Scientist: The starting design is a nanobody against a bacterial D-fructose-6-phosphate amidotransferase, with each chain numbered sequentially.

The target is: MAVYSISSINVKDWDKYREYMELVPAIIEQYGGRYLVRGGEIIADNTNWGLNRIVILEFPTIEQMDAFRNSSEYAPVASIRHEAADTVGFTVSNNE

The nanobody is: EVQLVESGGGLVQAGGSLRLSCVASGITIKNKFMAWYRQPPGNERDWVATITRKNTYYADSVKGRFTVSRDNAKNTLYLQMNSLEPEDTATYYCWDFKLRIWGQGTLVTVSS

Predicted structure:
């Protein structure tokens, strides 16, 4: 069952965030993930959430997403993102 | 043929200092994204520190005690380790993010 990580990312330091953006795609791919949305234009917004940069990742299973998140390869890259940005988000499945 | 060779490990008392070296051959390390990892005995490999083109980053457990740097003229990455604790005992590895290669490691043992 595929899972989706949906994030709104408030970038505070774009120089550091660009370094993160360079490193993370290879690690996502290593764990079977792919980008569905990577900072695309928000066309319509009828929320009051204060949305920022939107990223949506798909993984084939929750186990692969968890393996990615907990991986030693991702740890240094996650640290860059934490210094560069504030992130809120959630994970959902593709089916009811 | 690309090689990363770590050195400078040894036995040190708690509270002491040690500087590790990672000498690169077959590549130039200037502007490369590189990291130090460590593997404590019987445990998984943990991230320690990263150096990028303009920045350095550290695991919470080593912040304020360890410093990563490089000397482009010597093609060498360093890890300065201060205020060492027994929990820092591990084999330390140098890592290149783009080539995804490891060095062979250098053992650090911190006695209490």
């Amino acid at each position: 069952m595929a899972v989706y990580s949906i994030s709104s990312i408030n970038v505070k330091d774009w120089d550091k965030y660009r370094e993160y953006m360079e490193l993370v795609p290879a690690i996502i791919e290593q764990y079977g993930g792919r980008y569905l949305v990577r900072g695309g234009e928000i066309i319509a917004d009828n929320t009051n959430w204060g949305l920022n940069r939107i990223v949506i990742l798909e993984f084939p299973t929750i186990e692969q997403m968890d393996a990615f998140r907990n991986s030693s390869e991702y740890a240094p890259v996650a640290s860059i993102r934490h210094e560069a940005a504030d992130t809120v988000g959630f994970t959902v499945s593709n089916n009811e | 043929e690309v090689q990363l060779v770590e050195s400078g490990g040894g036995l040190v008392q708690a509270g002491g200092s040690l500087r590790l070296s990672c000498v690169a051959s077959g590549i130039t390390i200037k502007n490369k994204f590189m990291a130090w990892y460590r593997q404590p005995p019987g445990n998984e490999r943990d991230w320690v520190a990263t150096i990028t083109r303009k920045n350095t980053y550290y695991a919470d457990s080593v912040k304020g005690r360890f410093t990563v740097s490089r000397d482009n003229a010597k093609n060498t990455l360093y890890l300065q380790m201060n205020s060492l604790e027994p929990e820092d005992t591990a084999t330390y590895y140098c890592w290149d993010f783009k080539l995804r290669i490891w060095g062979q490691g250098t053992l650090v043992t911190v006695s209490s």

How does it sit?

Colleague: Mostly against helices. Binder F33 in CDR1 rests on target E19, E22 and L23. In CDR2, T52, N55 and Y57 hydrogen-bond to target E19, and Y57 also lies against target K16, I80 and E83. Framework Y37 and W47 cover target S72, A75, P76 and S79. In CDR3, F97 meets target L23 and P76, while R100 hydrogen-bonds to target Q30. Every structure and binding verdict here is computed rather than measured.

Scientist: How would you categorise the mutant T50→R/Y57→K/F97→L?

Colleague: Affinity-reducing, by prediction. Binder R50 and K57 both form salt bridges with target E83, but position 57 gives up target K16, E19 and I80, and L97 trades target P76 for I27. The new charge pairs may not repay the lost ring contacts, though no single edit can be blamed.

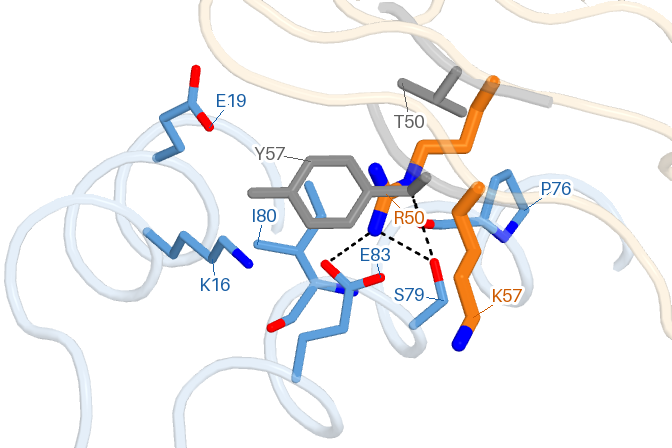
Y57→K and T50→R near target K16, E19, P76, S79, I80 and E83, with old side chains gray, new ones orange and target residues blue. In every panel, a dashed line is a polar contact in that particular model; a bond that most other predictions lack is treated as absent in the text.

Scientist: Is predicted binding better after T52→G, or not?

Colleague: Not better; about unchanged. Glycine loses the threonine's hydrogen bond to target E19, but the backbone of binder R53 picks one up, perhaps compensating. The start remains the running best.

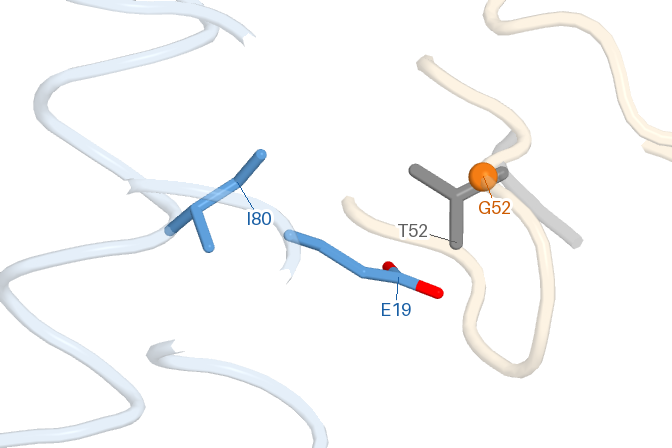
T52→G beside target E19 and I80.

Scientist: What's the predicted binding verdict on Y58→H?

Colleague: Indifferent: no real change. This CDR2 tyrosine only grazes target S79, and histidine makes no lasting contact, so little seems at stake.

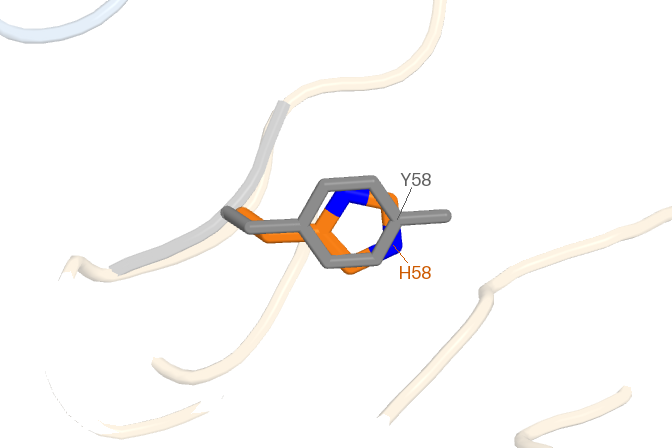
Y58→H, with no target residue near enough to draw.

Scientist: How's modelled binding affected by F33→D/T52→D?

Colleague: Very negatively, and no reliable pose emerges. Both binder positions faced target E19, and F33 also covered E22 and L23. Putting carboxylates beside those glutamates probably causes repulsion, on top of losing the ring.

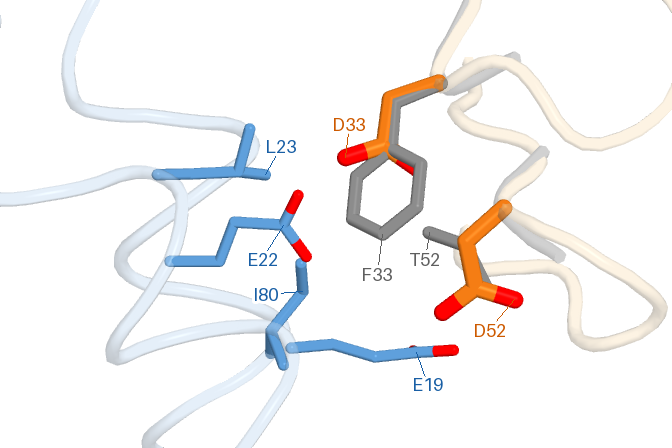
F33→D/T52→D laid onto the earlier design's pose, near target E19, E22, L23 and I80.

Scientist: Is binding expected to be worse or better with Y58→K?

Colleague: Neither. Lysine just brushes target S79, as tyrosine does, suggesting that this position lies outside the working interface.

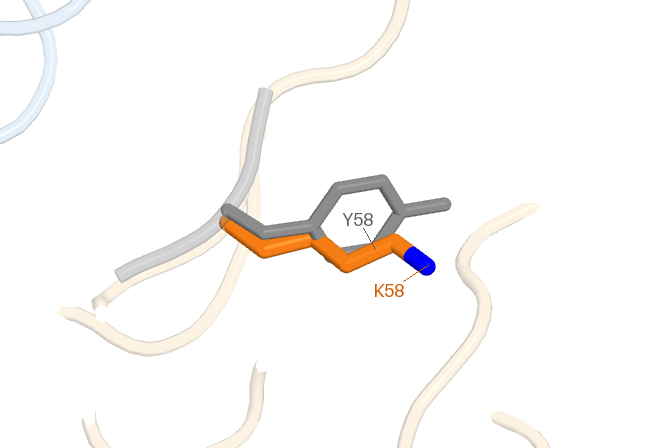
Y58→K, with no target residue within drawing range.

Scientist: Categorise Y57→F/F97→L.

Colleague: Predicted to be affinity-enhancing, so it becomes the running best. Binder F57 keeps the packing on target K16, I80 and E83 without the hydrogen bond to E19. L97 still meets target L23 and P76, and its CDR3 neighbour K98 gains a salt bridge to target E22 and contact with L23. That may help, but the edits share the credit.

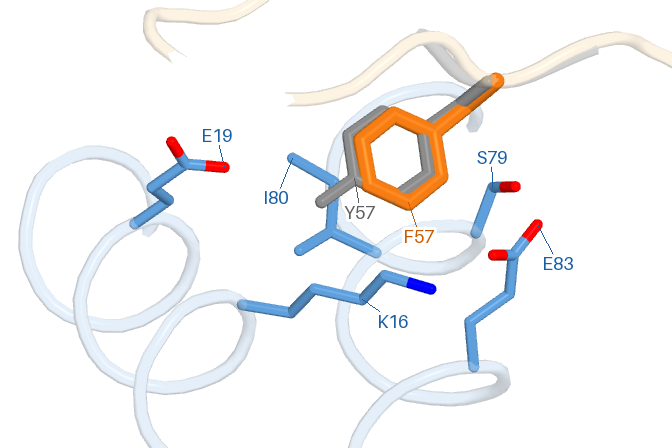
Y57→F among target K16, E19, S79, I80 and E83.

Scientist: Does R53→V give better predicted binding?

Colleague: No, it's worse. In the running best, this CDR2 arginine forms a salt bridge with target E22. Short, uncharged valine only skims target E19, so the lost charge pair is the likely cost.

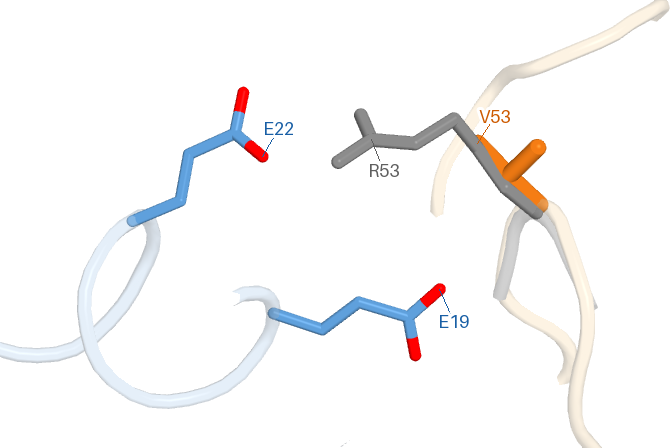
R53→V near target E19 and E22.

Scientist: What's the verdict on T50→V?

Colleague: Favorable: stronger predicted binding, and the new running best. Threonine in this CDR2 position hardly reaches target P76, whereas valine settles against it, even as binder L97 lets go of it. Swapping a hydroxyl for a methyl plausibly suits proline's nonpolar ring.

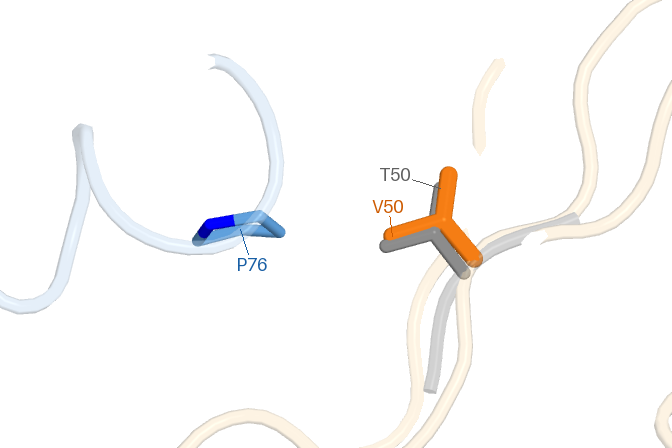
T50→V beside target P76.

Scientist: How does F33→Y/F57→Y affect computed binding?

Colleague: It doesn't, really. The added hydroxyls hydrogen-bond to target E22 and E19 respectively, while the backbone of binder K54 loses its bond to E19. Exposed polar groups already bond with water, which may explain the lack of gain.

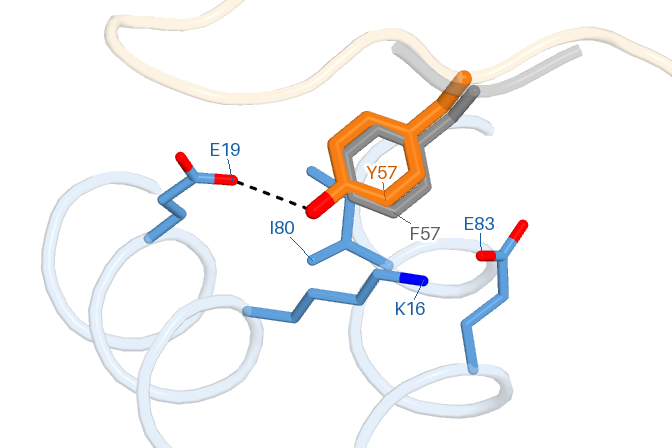
F57→Y near target K16, E19, I80 and E83.

Scientist: Worse or better with K54→E/N55→K/F57→N?

Colleague: Worse, in the prediction. Within CDR2, E54 brings negative charge near target D15 and E19, and K55 puts positive charge beside target K16 while losing the hydrogen bond to E19. N57 bonds to the backbone of target S79 but leaves K16 and I80. Any of these could contribute.

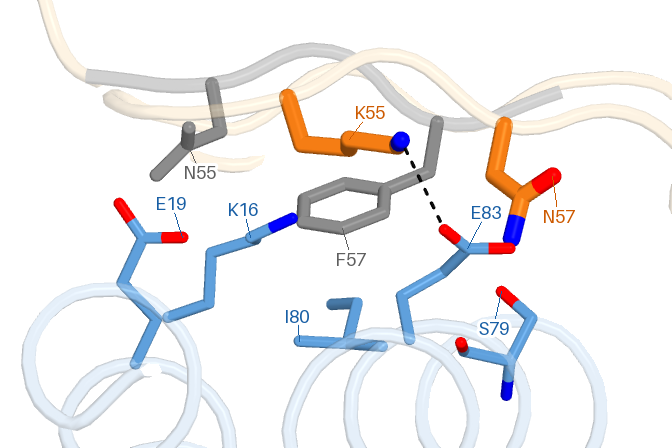
F57→N and N55→K near target K16, E19, S79, I80 and E83.

Scientist: Which category does F33→W fall into?

Colleague: Strongly affinity-reducing, as modelled. Tryptophan still lies on target E19 and L23 and adds E22, while binder K98 loses its salt bridge to E22. The larger ring may fit awkwardly, but the contacts don't explain so large a drop.

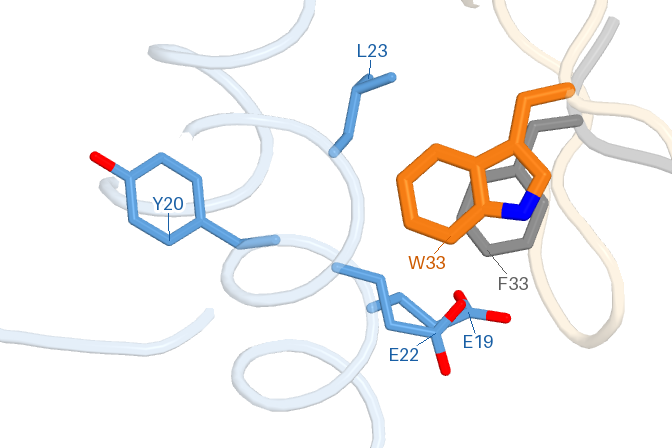
F33→W against target E19, Y20, E22 and L23.

Scientist: Is predicted binding better after F57→Y alone?

Colleague: Not better; about the same. Either ring rests on target K16, I80 and E83, so the hydroxyl appears to add little.

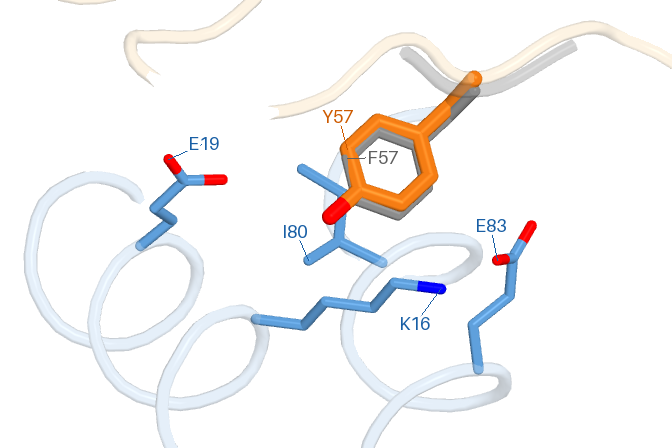
F57→Y with target K16, E19, I80 and E83.

Scientist: What's the binding verdict on F33→Y/T52→G/L97→F?

Colleague: Favorable: binding is predicted to strengthen, and this becomes the running best. Binder Y33 hydrogen-bonds to target E22, and F97 spreads over target L23, P76 and V77, where leucine reached only L23. That apparently outweighs losses that include T52's bond to target E19 and K98's salt bridge. Y33 and G52 each appeared in neutral mutants, and F97 was in the start, so the benefit may depend on the combination.

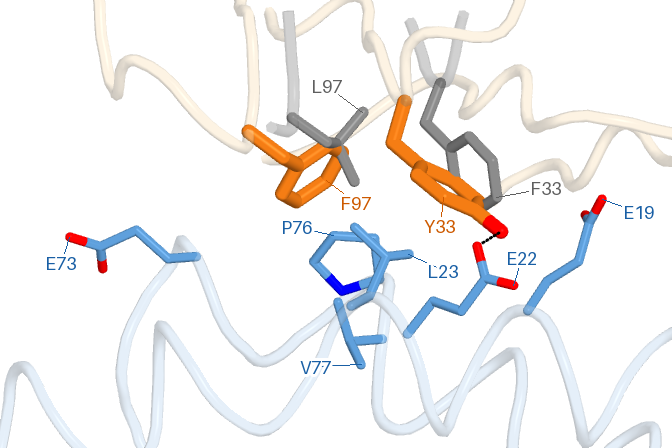
F33→Y and L97→F near target E19, E22, L23, E73, P76 and V77.

Scientist: How's predicted binding affected by F57→Y in this background?

Colleague: Hardly at all. Tyrosine adds a hydrogen bond to target E19 and keeps the packing on K16 and I80, but the bond brings no evident gain. F57 stays.

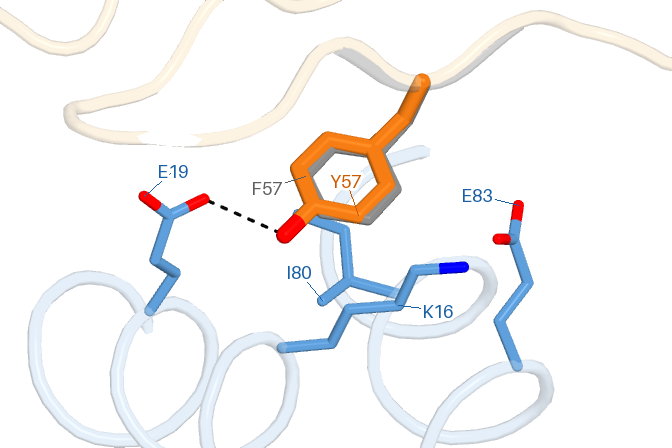
F57→Y alongside target K16, E19, I80 and E83.

Scientist: Is binding worse or better with R53→G/N55→T/F97→L?

Colleague: Far worse, by prediction, and the pose shifts. Binder G53 loses the salt bridge to target E22, T55 loses the hydrogen bond to E19, and L97 keeps only L23. Binder Y33 also switches its bond from target E22 to E19. The loss at 53 echoes R53→V, but several supports go together.

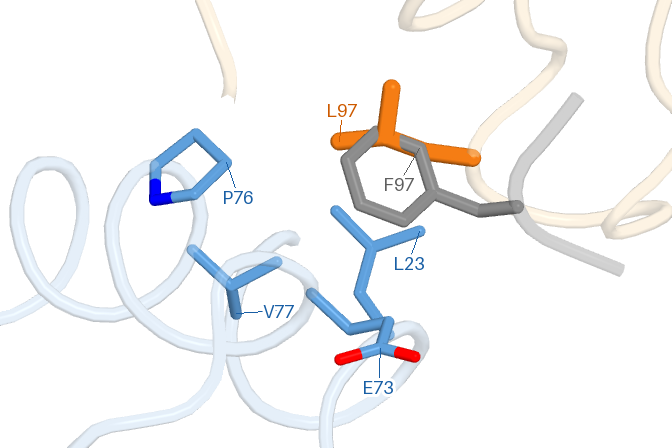
F97→L near target L23, E73, P76 and V77.

Scientist: Categorise K54→Y/R100→L.

Colleague: Predicted to be strongly affinity-reducing. Binder Y54 keeps the backbone bond to target E19 but loses lysine's salt bridge to D15. L100 cannot hydrogen-bond to target Q30 and scarcely reaches it. This mutant alone can't say which loss matters more.

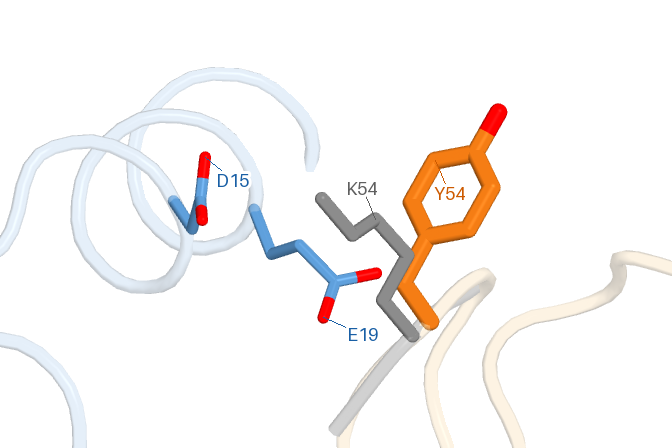
K54→Y beside target D15 and E19.

Scientist: Is modelled binding better after Y33→M/V50→Y/G52→K, or not?

Colleague: No, it's much worse, with no trustworthy pose to inspect. The binder loses the ring that covered target E19, E22 and L23, and bulky side chains replace small ones facing target P76 and E19. Crowding is plausible, but only a guess.

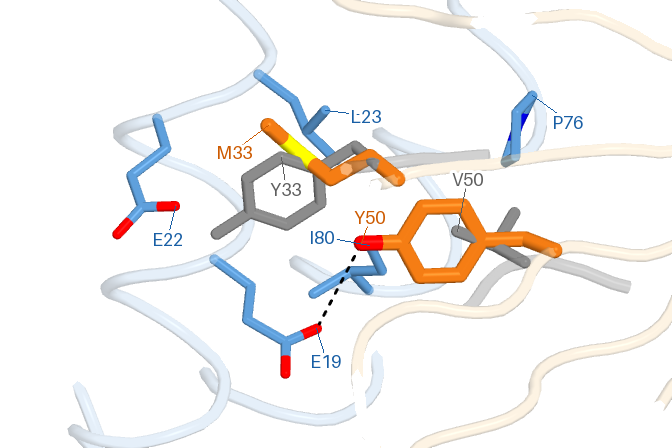
V50→Y and Y33→M with target E19, E22, L23, P76 and I80.

Scientist: What's the predicted verdict on K54→Y/F57→Y?

Colleague: Indifferent: no real change. Binder Y54 again loses the salt bridge to target D15, while Y57 bonds to target E19. Since F57→Y alone is neutral, that bridge looks dispensable, which points to R100→L as the likelier cause of the drop with K54→Y/R100→L.

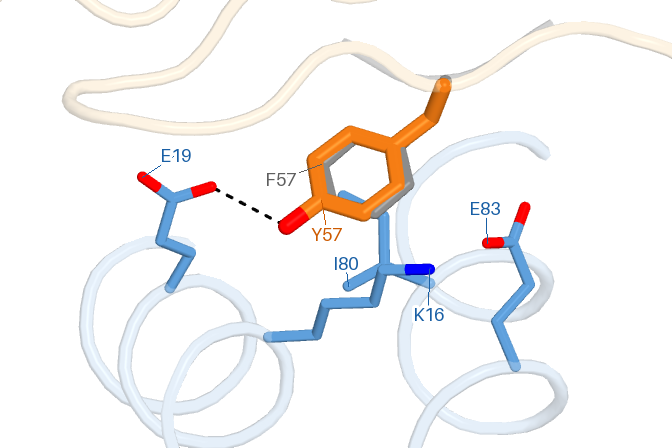
F57→Y next to target K16, E19, I80 and E83.

Scientist: How's binding affected by F57→V?

Colleague: Negatively, in the prediction. Valine keeps target I80 and picks up S79 and E83, but leaves K16. Binder N55 meets K16 instead, and binder K63 forms a salt bridge with target E83, yet these apparently don't replace a ring spanning K16 and I80.

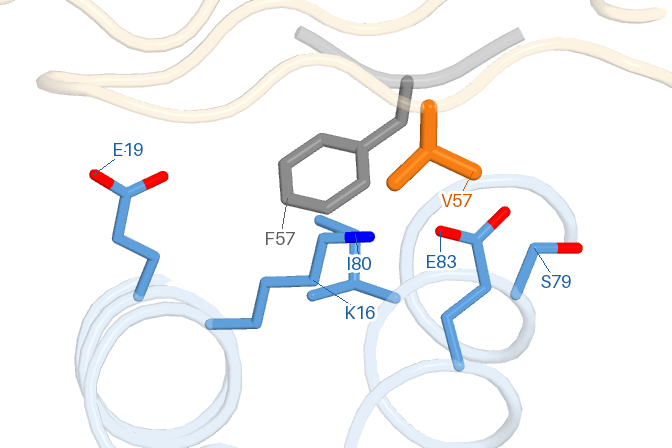
F57→V among target K16, E19, S79, I80 and E83.

Scientist: Which design comes out best overall?

Colleague: The one carrying F33→Y/T50→V/T52→G/Y57→F, with position 97 back at phenylalanine. Its modelled interface is confident, and it is predicted to bind far better than the start.

Its sequence is: EVQLVESGGGLVQAGGSLRLSCVASGITIKNKYMAWYRQPPGNERDWVAVIGRKNTFYADSVKGRFTVSRDNAKNTLYLQMNSLEPEDTATYYCWDFKLRIWGQGTLVTVSS

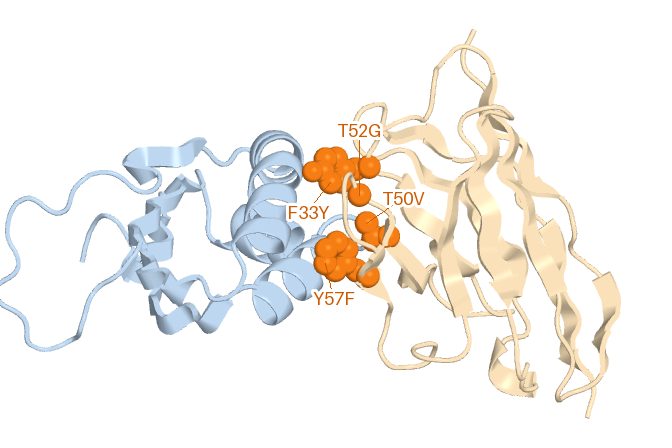
The whole final complex, with the target pale blue, the binder pale orange and side chains that differ from the start as orange spheres.

Scientist: So what does this target want from a binder?

Colleague: The predictions favor nonpolar packing on target L23, P76, V77 and I80, with polar partners for E19, E22 and Q30. On the binder, that means tyrosine or phenylalanine at 33 and 57, valine at 50 against target P76, and a hydrophobic residue at 97, phenylalanine in the best combination. Framework Y37, W47 and W95 cover the target from S72 to S79, though no mutant tests them.

They also favor binder R53 paired with target E22 and, less directly, R100 at target Q30 and N55 at target E19. Binder position 52 tolerates glycine, 54 can apparently spare its positive charge, and 58 matters little.

The changes to avoid are tryptophan at 33, losing the ring at 57 and losing the arginine at 53. Judging only from combined edits, also avoid acids facing target D15, E19 and E22, lysine at 55 beside target K16, and bulky side chains at 50 and 52. An added hydrogen bond or salt bridge does not by itself ensure better predicted binding.